Residue Replacements in an Antibody Against a YCII-Related Domain-Containing Protein

Target, a bacterial YCII-related domain-containing protein (its residues are written without a prefix): MYILLLTYTAPLEAVDAELEAHKVWVGEHFATGAFVLAGRRVPRSGGFILATGLAREALDRIIAADPFVTAGVAVYDVYEVAPTKAADALKGLLPAD

Starting antibody, heavy chain (H:) and light chain (L:), each numbered sequentially along the chain shown: VH: QVQLVQSGAEVKKPGSSVKVSCKASGGNANIRAISWVRQAPGQGLEWMGWIFSRAGLTNYAQKFQGRVIITADESSNTAYMELNSLKSEDTAVYYCAKFVSLRVVSSGGSSVNVLGIWGQGTMVTVSS VL: DIVLTQTPLSLPVSLGDQASISCRSSQSLLDSKGNTYLHWYLQKPGQSPKLLIYKVSNRFSGVPDRFSGSGSGTDFTLKISRVEAEDLGVYFCSQDTKNAIYTFGAGTKLELK

The predicted pose of the binder on its target:
């Protein structure tokens, strides 16, 4: 499982111009099950995504295609994590053992 | 790989204008964020401004405010820099440069956008 | 207005020497999130600038490990552990701490004695 932290690197006006394309990209990876949770950082400075069920190389290709990345308005920080505890609604994210 | 190819050298008279083009090609090339930098002969690098083309947002260095116009045409993957009211001290090589997203290995796994792809430069000579 | 001051402006060397180039900022480059966007470029004669080091200490792809960057706050250093002929040219530090507004140092010319 991966924690993706997104940080804006350009003025918010430039970020907002890419936002519609970014939302389409996010929706595509929710549809495949690669993304399982996403949200905005508070105060507004970027976002986060929880990604699962893929190798790091595949995740890197997905990230490289984010319209925010291709437009140069944001960057990602990627942490690989192994979940050890989850509330009942999220137990499907735990390893099978 | 992404490449930036600029228009050819130009010779201009004082008081005229120049418009330099910068075309992105290769890979998933785009001109959505382009900076312009110049270098007078024997001098250092001087940032002129940038454009975020989808937003139509520009920012110019104070020295060039009122004389420089940076534009982009996303349909042709081409950015432009126009410098008006040319003076002899505007004689320089003009570069376009594009941000690349790079991983930071040593400081908490963050990435950075940095000017990593540069055009070949366009010599503009201003003389009578 | 951030000013970057490089020293020395000219650095004569012999091949195989260790070289050290300083970049000092007129104000701290540490942003409110703890980041420092200081970069180093090499411009070889007749060429465009090439990225060497980004965010203080990170080598760009294809840059040899004899290049290293360090520093914090206002004081930054580029080191070359063993100068080779291909390293000759002008070195620039740059910063873009806010809104992608770039400033550059005046450059340091690395040249043969």
């Amino acid at each position: 499982m991966y924690i993706l932290l997104l940080t804006y690197t350009a003025p918010l006006e430039a970020v907002d111009a890419e936002l519609e394309a970014h939302k389409v990209w996010v929706g595509e990876h929710f549809a495949t099950g690669a993304f399982v949770l996403a949200g905005r950082r508070v105060p507004r400075s970027g976002g986060f995504i929880l990604a699962t069920g893929l190798a790091r190389e595949a995740l890197d290709r997905i990230i490289a295609a984010d319209p925010f990345v291709t437009a140069g308005v944001a960057v990602y920080d990627v942490y690989e994590v192994a979940p050890t505890k989850a509330a009942d609604a999220l137990k499907g994210l735990l390893p099978a053992d | 790989q992404v490449q930036l190819v600029q228009s050819g050298a130009e010779v201009k008279k004082p008081g005229s204008s120049v418009k330099v083009s910068c075309k992105a090609s290769g890979g998933n090339a785009n001109i959505r964020a382009i900076s312009w930098v110049r270098q007078a002969p024997g001098q250092g690098l001087e940032w002129m401004g940038w454009i975020f083309s989808r937003a139509g947002l520009t920012n110019y260095a104070q020295k060039f405010q009122g004389r420089v116009i940076i534009t982009a045409d996303e349909s042709s993957n081409t950015a432009y820099m126009e410098l008006n009211s040319l003076k002899s001290e505007d004689t320089a090589v003009y570069y376009c440069a594009k941000f690349v997203s790079l991983r930071v290995v040593s400081s908490g796994g963050s990435s950075v956008n940095v000017l990593g792809i540069w055009g070949q430069g366009t010599m503009v000579t201003v003389s009578s | 207005d951030i000013v970057l001051t490089q020293t020395p402006l000219s650095l004569p060397v012999s091949l195989g020497d260790q070289a050290s180039i300083s970049c000092r900022s007129s104000q701290s480059l540490l942003d409110s999130k703890g980041n420092t966007y200081l970069h180093w470029y090499l411009q070889k004669p007749g060429q465009s600038p090439k990225l060497l080091i980004y965010k203080v200490s990170n080598r760009f792809s294809g840059v040899p490990d004899r290049f290293s960057g360090s520093g914090s706050g206002t004081d930054f250093t580029l080191k070359i552990s063993r100068v080779e002929a291909e390293d000759l040219g002008v070195y620039f530090c740059s910063q873009d701490t806010k809104n992608a507004i770039y400033t550059f140092g005046a450059g340091t010319k690395l040249e043969l004695k």

All structures and binding outcomes described here are computed predictions; nothing has been measured.

1. What happens when H:F99→R and H:G109→S, both in CDR-H3, are made together? In the parent, F99 has no lasting contact with the target, and G109 only grazes Y76, D77 and V78.
Result: The pair is predicted to be beneficial, and both replacements pass into the new parent. R99 now hydrogen-bonds to T9 and to the backbone of T9 and G72, while S109 still only grazes the target. H:N113 gives up its hydrogen bond to the G72 backbone. Arginine's polar side chain probably suits this spot better than phenylalanine, which cannot form such bonds.

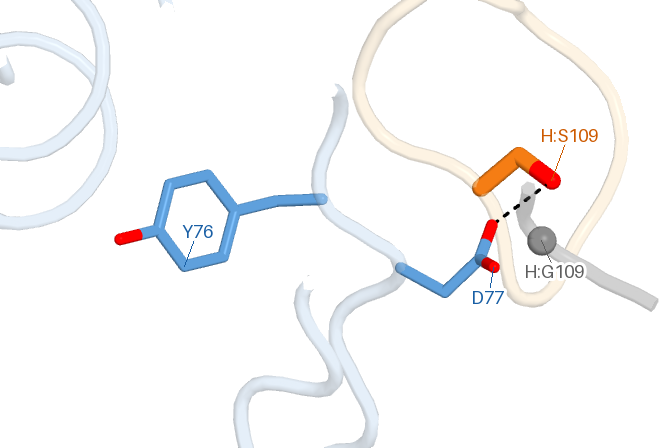
Close-up of H:G109→S beside target residues Y76 and D77, with the old side chain in gray, the new one in orange and the target in blue. The close-ups each come from a single predicted structure, whose polar contacts are dashed; the discussion ignores those that don't recur across predictions.

2. How does the parent respond to H:N30→H in CDR-H1 together with L:N99→W in CDR-L3? N30 hydrogen-bonds to the backbone of T70; L:N99 has no stable contact.
Result: Predicted binding is reduced, so the parent stays. H30 merely brushes T70, while W99 reaches P11. The antibody also shifts on the target: H:W50 and H:L57 leave P11, and H:R103 loses its salt bridge with D60. H:N28 and H:K98 gain contacts around A64, A65 and T70. The shift may cost more than it brings, though the pair does not show which replacement causes it.

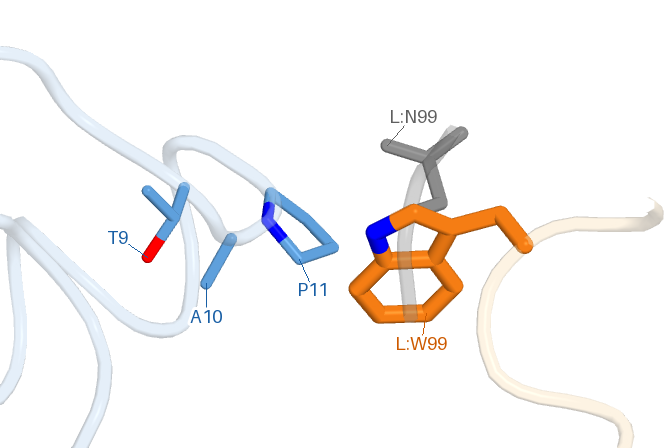
Close-up of L:N99→W near target residues T9, A10 and P11.

3. Can H:F52→S in CDR-H2 and H:S109→T in CDR-H3 be accommodated? F52 lies against A10, A14 and V73, and S109 grazes Y76 and D77.
Result: The calculation strongly disfavors this pair, and the parent is kept. S52 only skims A14. T109 does gain contact with V78 and Y79, including a backbone-to-backbone hydrogen bond with V78. Serine is probably too small and polar to replace phenylalanine's greasy surface.

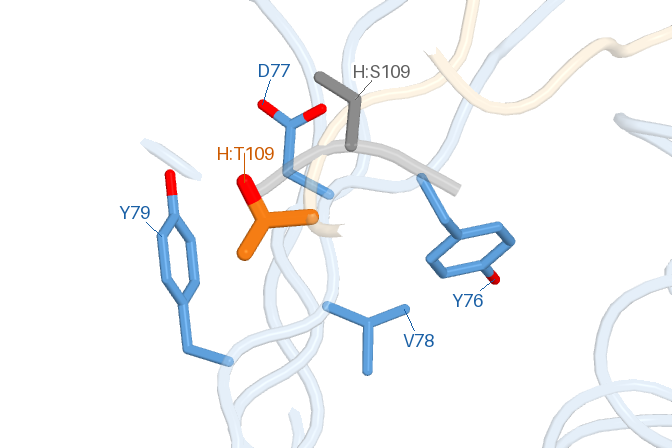
Close-up of H:S109→T with target residues Y76, D77, V78 and Y79.

4. What if two CDR-H3 positions both become arginine, H:S111→R and H:N113→R? S111 touches V75 and hydrogen-bonds to Y76 through both its side chain and its backbone. N113 hydrogen-bonds to T9 and rests on G72.
Result: This variant is much less likely to bind, by the model, and the parent is unchanged. Neither arginine can be placed reliably, so no new contacts can be described. Two long, charged side chains may simply be too large where small ones sat.

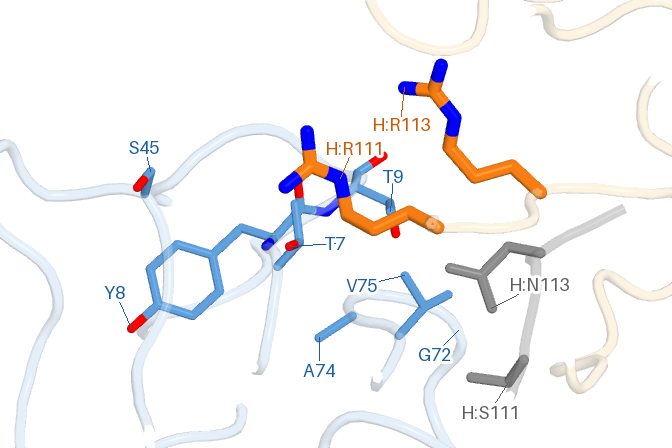
Close-up of H:S111→R and H:N113→R, the variant laid onto the earlier design's pose, with target residues including T9, G72, A74 and V75.

5. Does H:R99→Q in CDR-H3 work alongside L:N99→W in CDR-L3? H:R99 hydrogen-bonds to T9 and to the backbone of T9 and G72; L:N99 is not in lasting contact.
Result: The pair is predicted to be deleterious, and the parent remains. Q99 holds nothing on the target, whereas W99 covers T9, A10 and P11. H:S111 also loses its backbone pairing with Y76, although H:S101 and H:S110 gain hydrogen bonds to A74 and D77. Glutamine is shorter than arginine and uncharged, which may explain the lost hold.

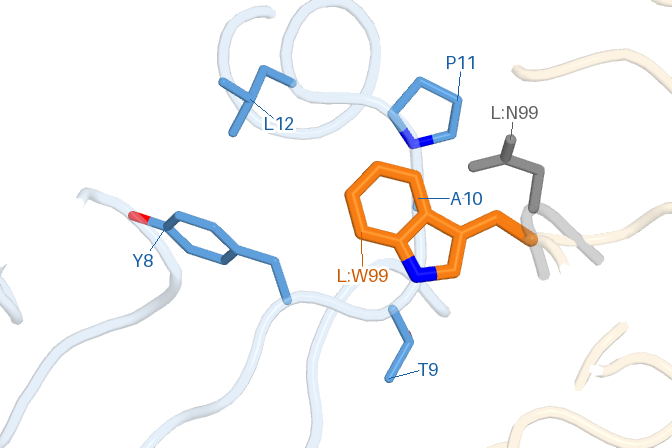
Close-up of L:N99→W among target residues T9, A10 and P11.

6. What follows from H:R32→Y in CDR-H1 with H:G108→S in CDR-H3? R32 forms a salt bridge with E18, hydrogen-bonds to T70 and lies along A71; G108 has no firm contact.
Result: Predicted binding is reduced; the parent carries on. Y32 keeps only A71, and S108 just grazes V78. H:N30 loses its bond to the T70 backbone, while H:S109 gains one to R56. Uncharged tyrosine cannot keep the salt bridge, but whether that loss drives the outcome is unclear.

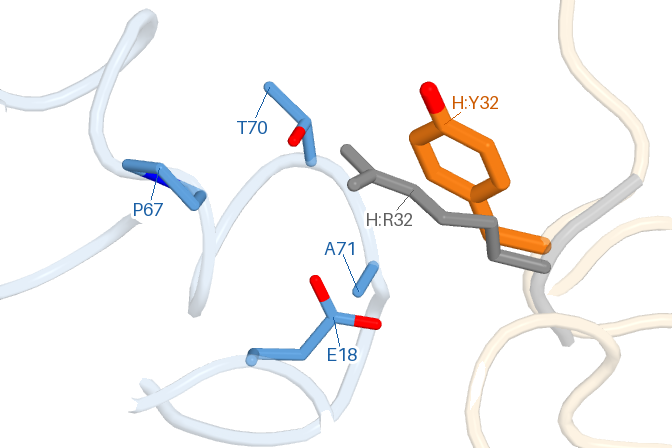
Close-up of H:R32→Y facing target residues E18, P67, T70 and A71.

7. How do H:F52→Y in CDR-H2 and H:S109→R in CDR-H3 fare together? F52 rests on A10, A14 and V73; S109 grazes Y76 and D77.
Result: The model rates this pair far less likely to bind, so neither is kept. Locally the contacts look good: Y52 keeps its neighbors and adds P11, and R109 forms a salt bridge with D77. But the antibody shifts, and contacts from H:W50 to P11, H:R103 to D60 and H:S111 to V75 disappear. That displacement is a possible reason, not a proven one.

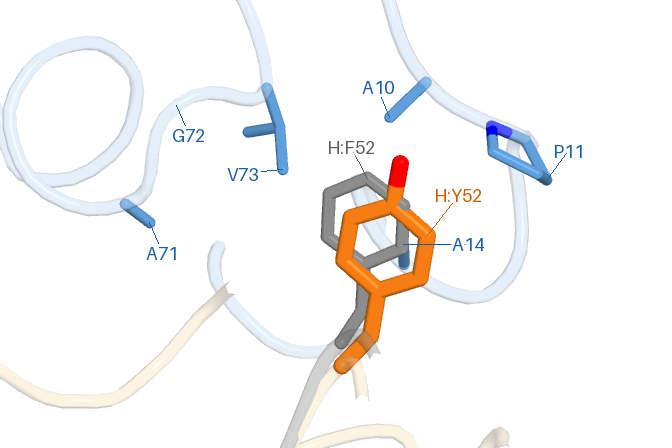
Close-up of H:F52→Y with target residues A10, P11, A14, G72 and V73.

8. Is there an effect from H:N113→D in CDR-H3 and L:Y37→V in CDR-L1? N113 hydrogen-bonds to T9 and touches G72, while L:Y37 does not hold the target.
Result: The calculation disfavors the pair, and the parent stands. D113 keeps the bond to T9 but leaves G72; V37 still makes no lasting contact. These small changes do not clearly explain the outcome.

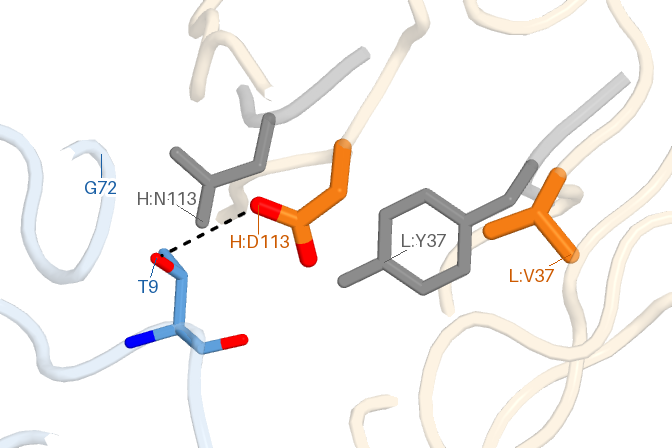
Close-up of H:N113→D and L:Y37→V, the old binder laid onto the new pose, with target residues T9 and G72.

9. What do H:L57→Y in CDR-H2 and L:N99→D in CDR-L3 do? L57 lies against P11 and E13; L:N99 has no firm partner.
Result: Predicted binding is reduced, and the parent does not change. Y57 keeps both neighbors and D99 reaches P11, but H:S111 loses touch with V75. The contacts offer no clear reason for the decline.

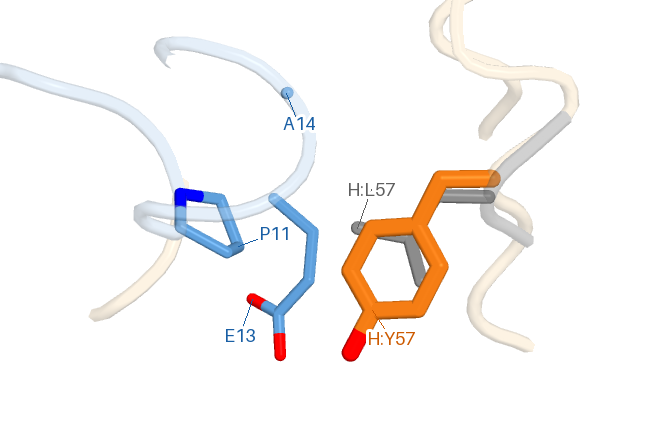
Close-up of H:L57→Y near target residues P11, E13 and A14.

10. Can CDR-H3 take two greasier side chains, H:S101→L and H:S111→V? S101 skims V69. S111 touches V75 and hydrogen-bonds to Y76 through side chain and backbone.
Result: The pair is predicted to be strongly deleterious and is dropped. L101 settles against A64 and V69, and V111 keeps its backbone pairing with Y76. However, V111 loses V75 and the side-chain hydrogen bond, which valine cannot make. H:R99 and H:N113 also lose hydrogen bonds to T9, though H:N113 gains contacts with A74 and V75.

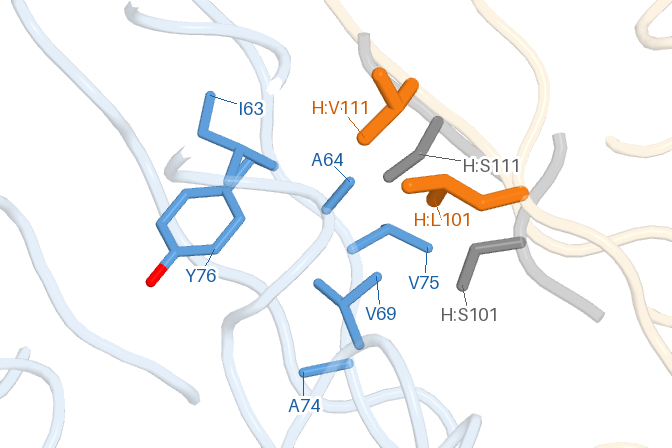
Close-up of H:S111→V and H:S101→L with target residues A64, V69, V75 and Y76.

11. What comes of placing H:S111→K in CDR-H3 and L:K33→R in CDR-L1? S111 has the V75 and Y76 contacts just described; L:K33 brushes T7.
Result: This variant is less likely to bind, by the model, so the parent is retained. R33 gains a hydrogen bond to T7 and a salt bridge with D77. K111 keeps V75 and the backbone pairing but loses its side-chain bond to the Y76 backbone. Lysine's length and charge may fit poorly here, though the pair leaves this unsettled.

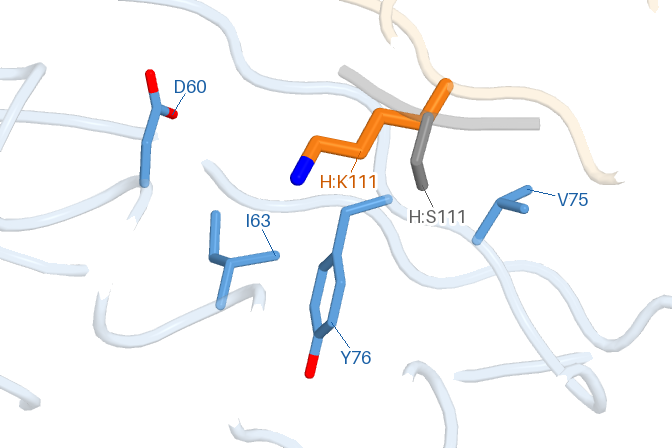
Close-up of H:S111→K beside target residues D60, I63, V75 and Y76.

12. How does the parent respond to two light-chain changes, L:F60→A in CDR-L2 and L:N99→W in CDR-L3? Neither old residue has a lasting contact.
Result: Predicted binding is improved, and both replacements join the new parent. A60 still stands clear of the target, while W99 covers T9, A10 and P11. Tryptophan's broad aromatic surface is a likely contributor, but the pair does not separate its effect from that of A60.

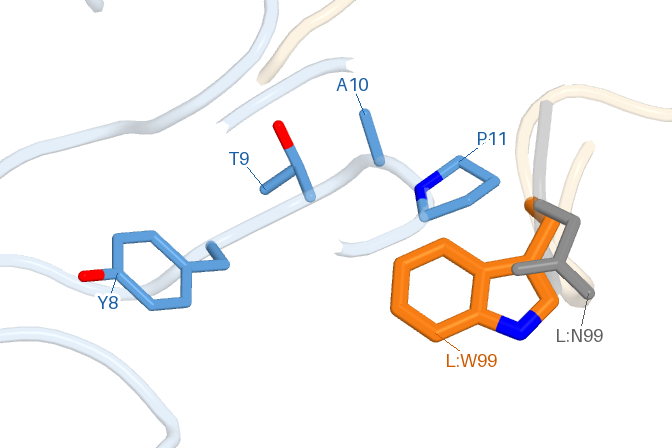
Close-up of L:N99→W over target residues T9, A10 and P11.

13. What do H:A55→S in CDR-H2 and H:S109→P in CDR-H3 change? A55 touches E13, and S109 now pairs backbone to backbone with V78.
Result: The pair is predicted to be deleterious; the parent stays in place. S55 keeps E13, but P109 loses the V78 pairing and only grazes D77. H:S111 loses its backbone pairing with Y76, and H:R103 its salt bridge with D60. Proline's rigid ring probably suits this stretch of backbone poorly.

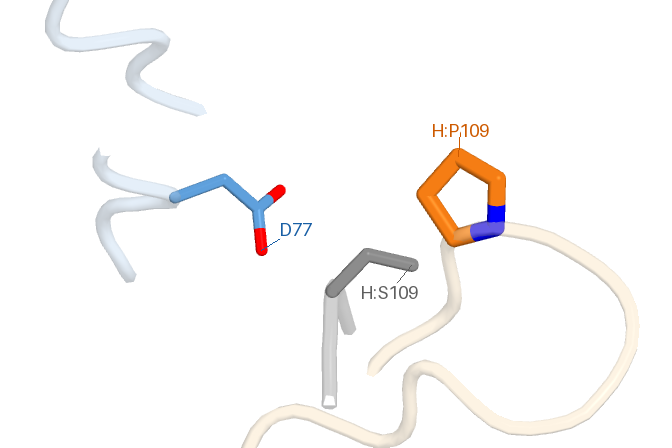
Close-up of H:S109→P near target residue D77, the old binder laid onto the new pose.

14. Can smaller side chains serve at H:W50→F in CDR-H2 and L:W99→T in CDR-L3? H:W50 grazes P11; L:W99 covers T9, A10 and P11.
Result: Predicted binding is reduced, and the parent is kept. F50 touches nothing firmly, and T99 only skims the three residues W99 covered. H:F52 and H:A55 pick up P11 and A14. Threonine probably offers too little surface to replace tryptophan.

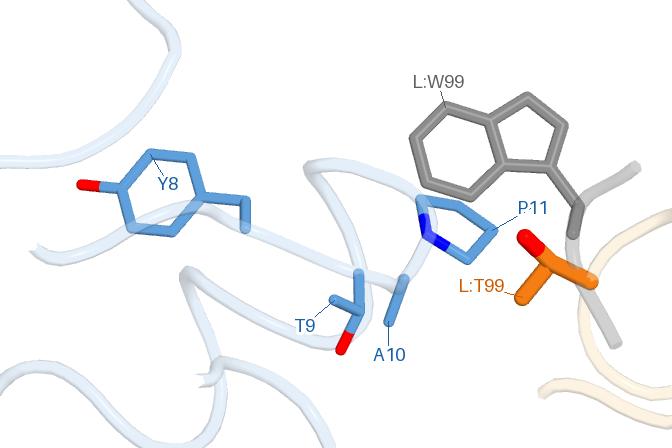
Close-up of L:W99→T with target residues T9, A10 and P11.

15. Is more aromatic bulk useful at H:F52→W in CDR-H2 and H:S110→F in CDR-H3? F52 lies against A10, A14 and V73, and S110 hydrogen-bonds to D77.
Result: The calculation strongly disfavors both together, leaving the parent as it was. W52 keeps its neighbors and adds G72, but F110 merely grazes Y76 and D77. Phenylalanine's side chain cannot replace serine's hydrogen bond, a plausible part of the loss.

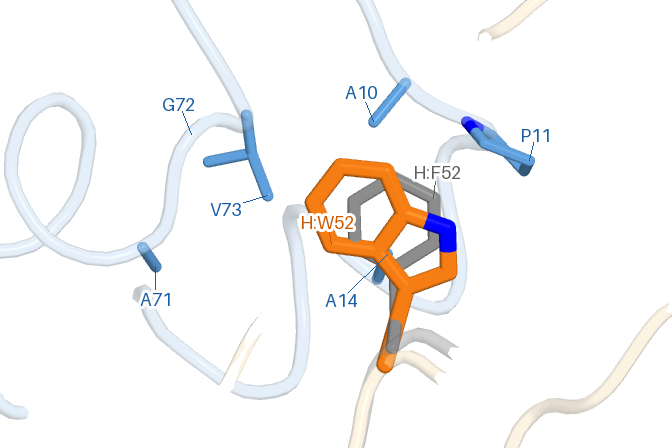
Close-up of H:F52→W with target residues A10, A14, G72 and V73.

16. What happens with H:W50→V in CDR-H2 and H:S109→W in CDR-H3? W50 grazes P11; S109 pairs through its backbone with V78.
Result: The variant is less likely to bind, by the model, and the parent holds. V50 makes no firm contact. W109 keeps the V78 pairing and also covers R56, yet H:S111 loses V75. The added contact evidently does not compensate, and the cause remains open.

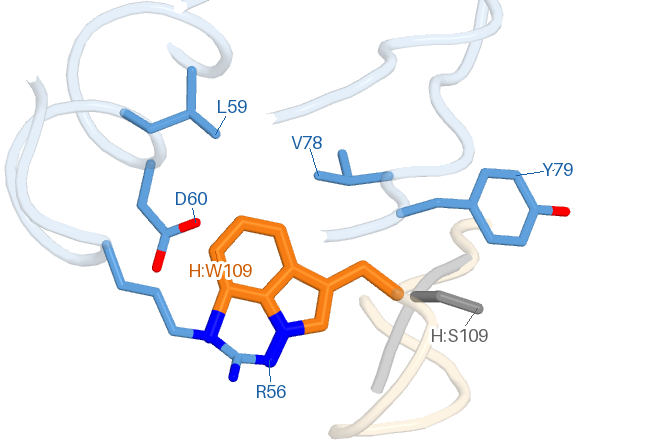
Close-up of H:S109→W near target residues R56, D60, V78 and Y79.

17. Do H:W50→S in CDR-H2 and H:R99→K in CDR-H3 preserve the interface? W50 grazes P11, and R99 hydrogen-bonds to the T9 backbone.
Result: Predicted binding is greatly reduced, so the parent remains. Neither S50 nor K99 holds the target, and H:F52 loses A10, A14 and V73. Lysine shares arginine's positive charge, so charge alone seems insufficient at position 99.

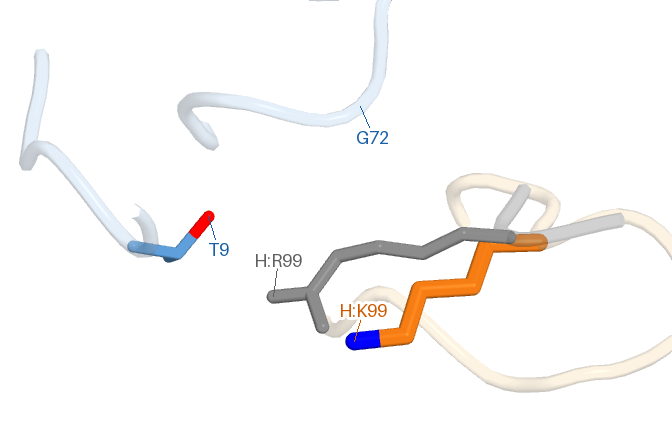
Close-up of H:R99→K with target residues T9 and G72.

18. What is the effect of H:N30→H with H:R32→G, both in CDR-H1? N30 hydrogen-bonds to the T70 backbone; R32 has a salt bridge with E18 and contacts T70 and A71.
Result: The pair is predicted to be beneficial and enters the parent. H30 lies against T70 and A71 and hydrogen-bonds to both. G32 only grazes them, but neighboring H:A33 now pairs backbone to backbone with A71. H:S111 loses its backbone pairing with Y76. Histidine can both stack and hydrogen-bond, and glycine may give it room.

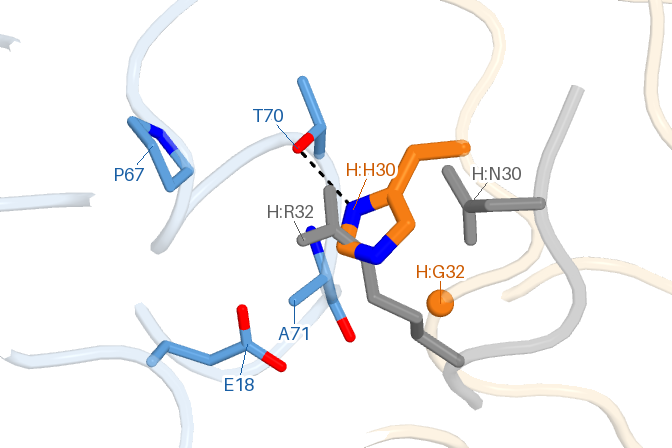
Close-up of H:R32→G and H:N30→H with target residues E18, P67, T70 and A71.

The last parent is the best design overall, and its predicted binding is far better than the starting antibody's. It carries H:N30→H, H:R32→G, H:F99→R, H:G109→S, L:F60→A and L:N99→W.

Final antibody, heavy and light chains: VH: QVQLVQSGAEVKKPGSSVKVSCKASGGNAHIGAISWVRQAPGQGLEWMGWIFSRAGLTNYAQKFQGRVIITADESSNTAYMELNSLKSEDTAVYYCAKRVSLRVVSSGSSSVNVLGIWGQGTMVTVSS VL: DIVLTQTPLSLPVSLGDQASISCRSSQSLLDSKGNTYLHWYLQKPGQSPKLLIYKVSNRASGVPDRFSGSGSGTDFTLKISRVEAEDLGVYFCSQDTKWAIYTFGAGTKLELK

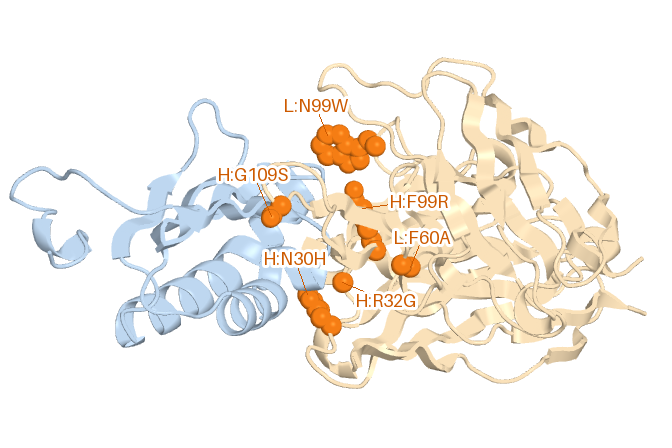
The whole final complex, with the target in pale blue, the binder in pale orange and the side chains that differ from the start shown as orange spheres.

What this target wants from a binder

The predictions favor a greasy, aromatic contact around A10, P11, A14 and V73. H:F52 supplies it, and serine, tyrosine and tryptophan there all came with large predicted losses, though always beside a second replacement. L:W99 extends the cover over T9, A10 and P11; it appears in one favored pair and two disfavored ones, so its surroundings matter.

Along V75 to V78, small CDR-H3 residues are favored. At H:S111, arginine, lysine and valine all coincide with losses, as do threonine, arginine, proline and tryptophan at H:S109. Near T9 and G72, H:R99 is favored over glutamine or lysine, and neutral H:N113 over arginine or aspartate.

At T70 and A71, histidine at H:30 is favored beside glycine at H:32, but not in the earlier pairing that kept arginine there. The salt bridge from H:R32 to E18 appears dispensable in that setting, where H:R54 still answers E18. H:W50 touches little, yet every replacement tried there came with a loss.

What to avoid, then, is bulk or charge at H:111, loss of the aromatic ring at H:52, and judging a replacement by its new contacts alone: several disfavored variants gained contacts where they were changed.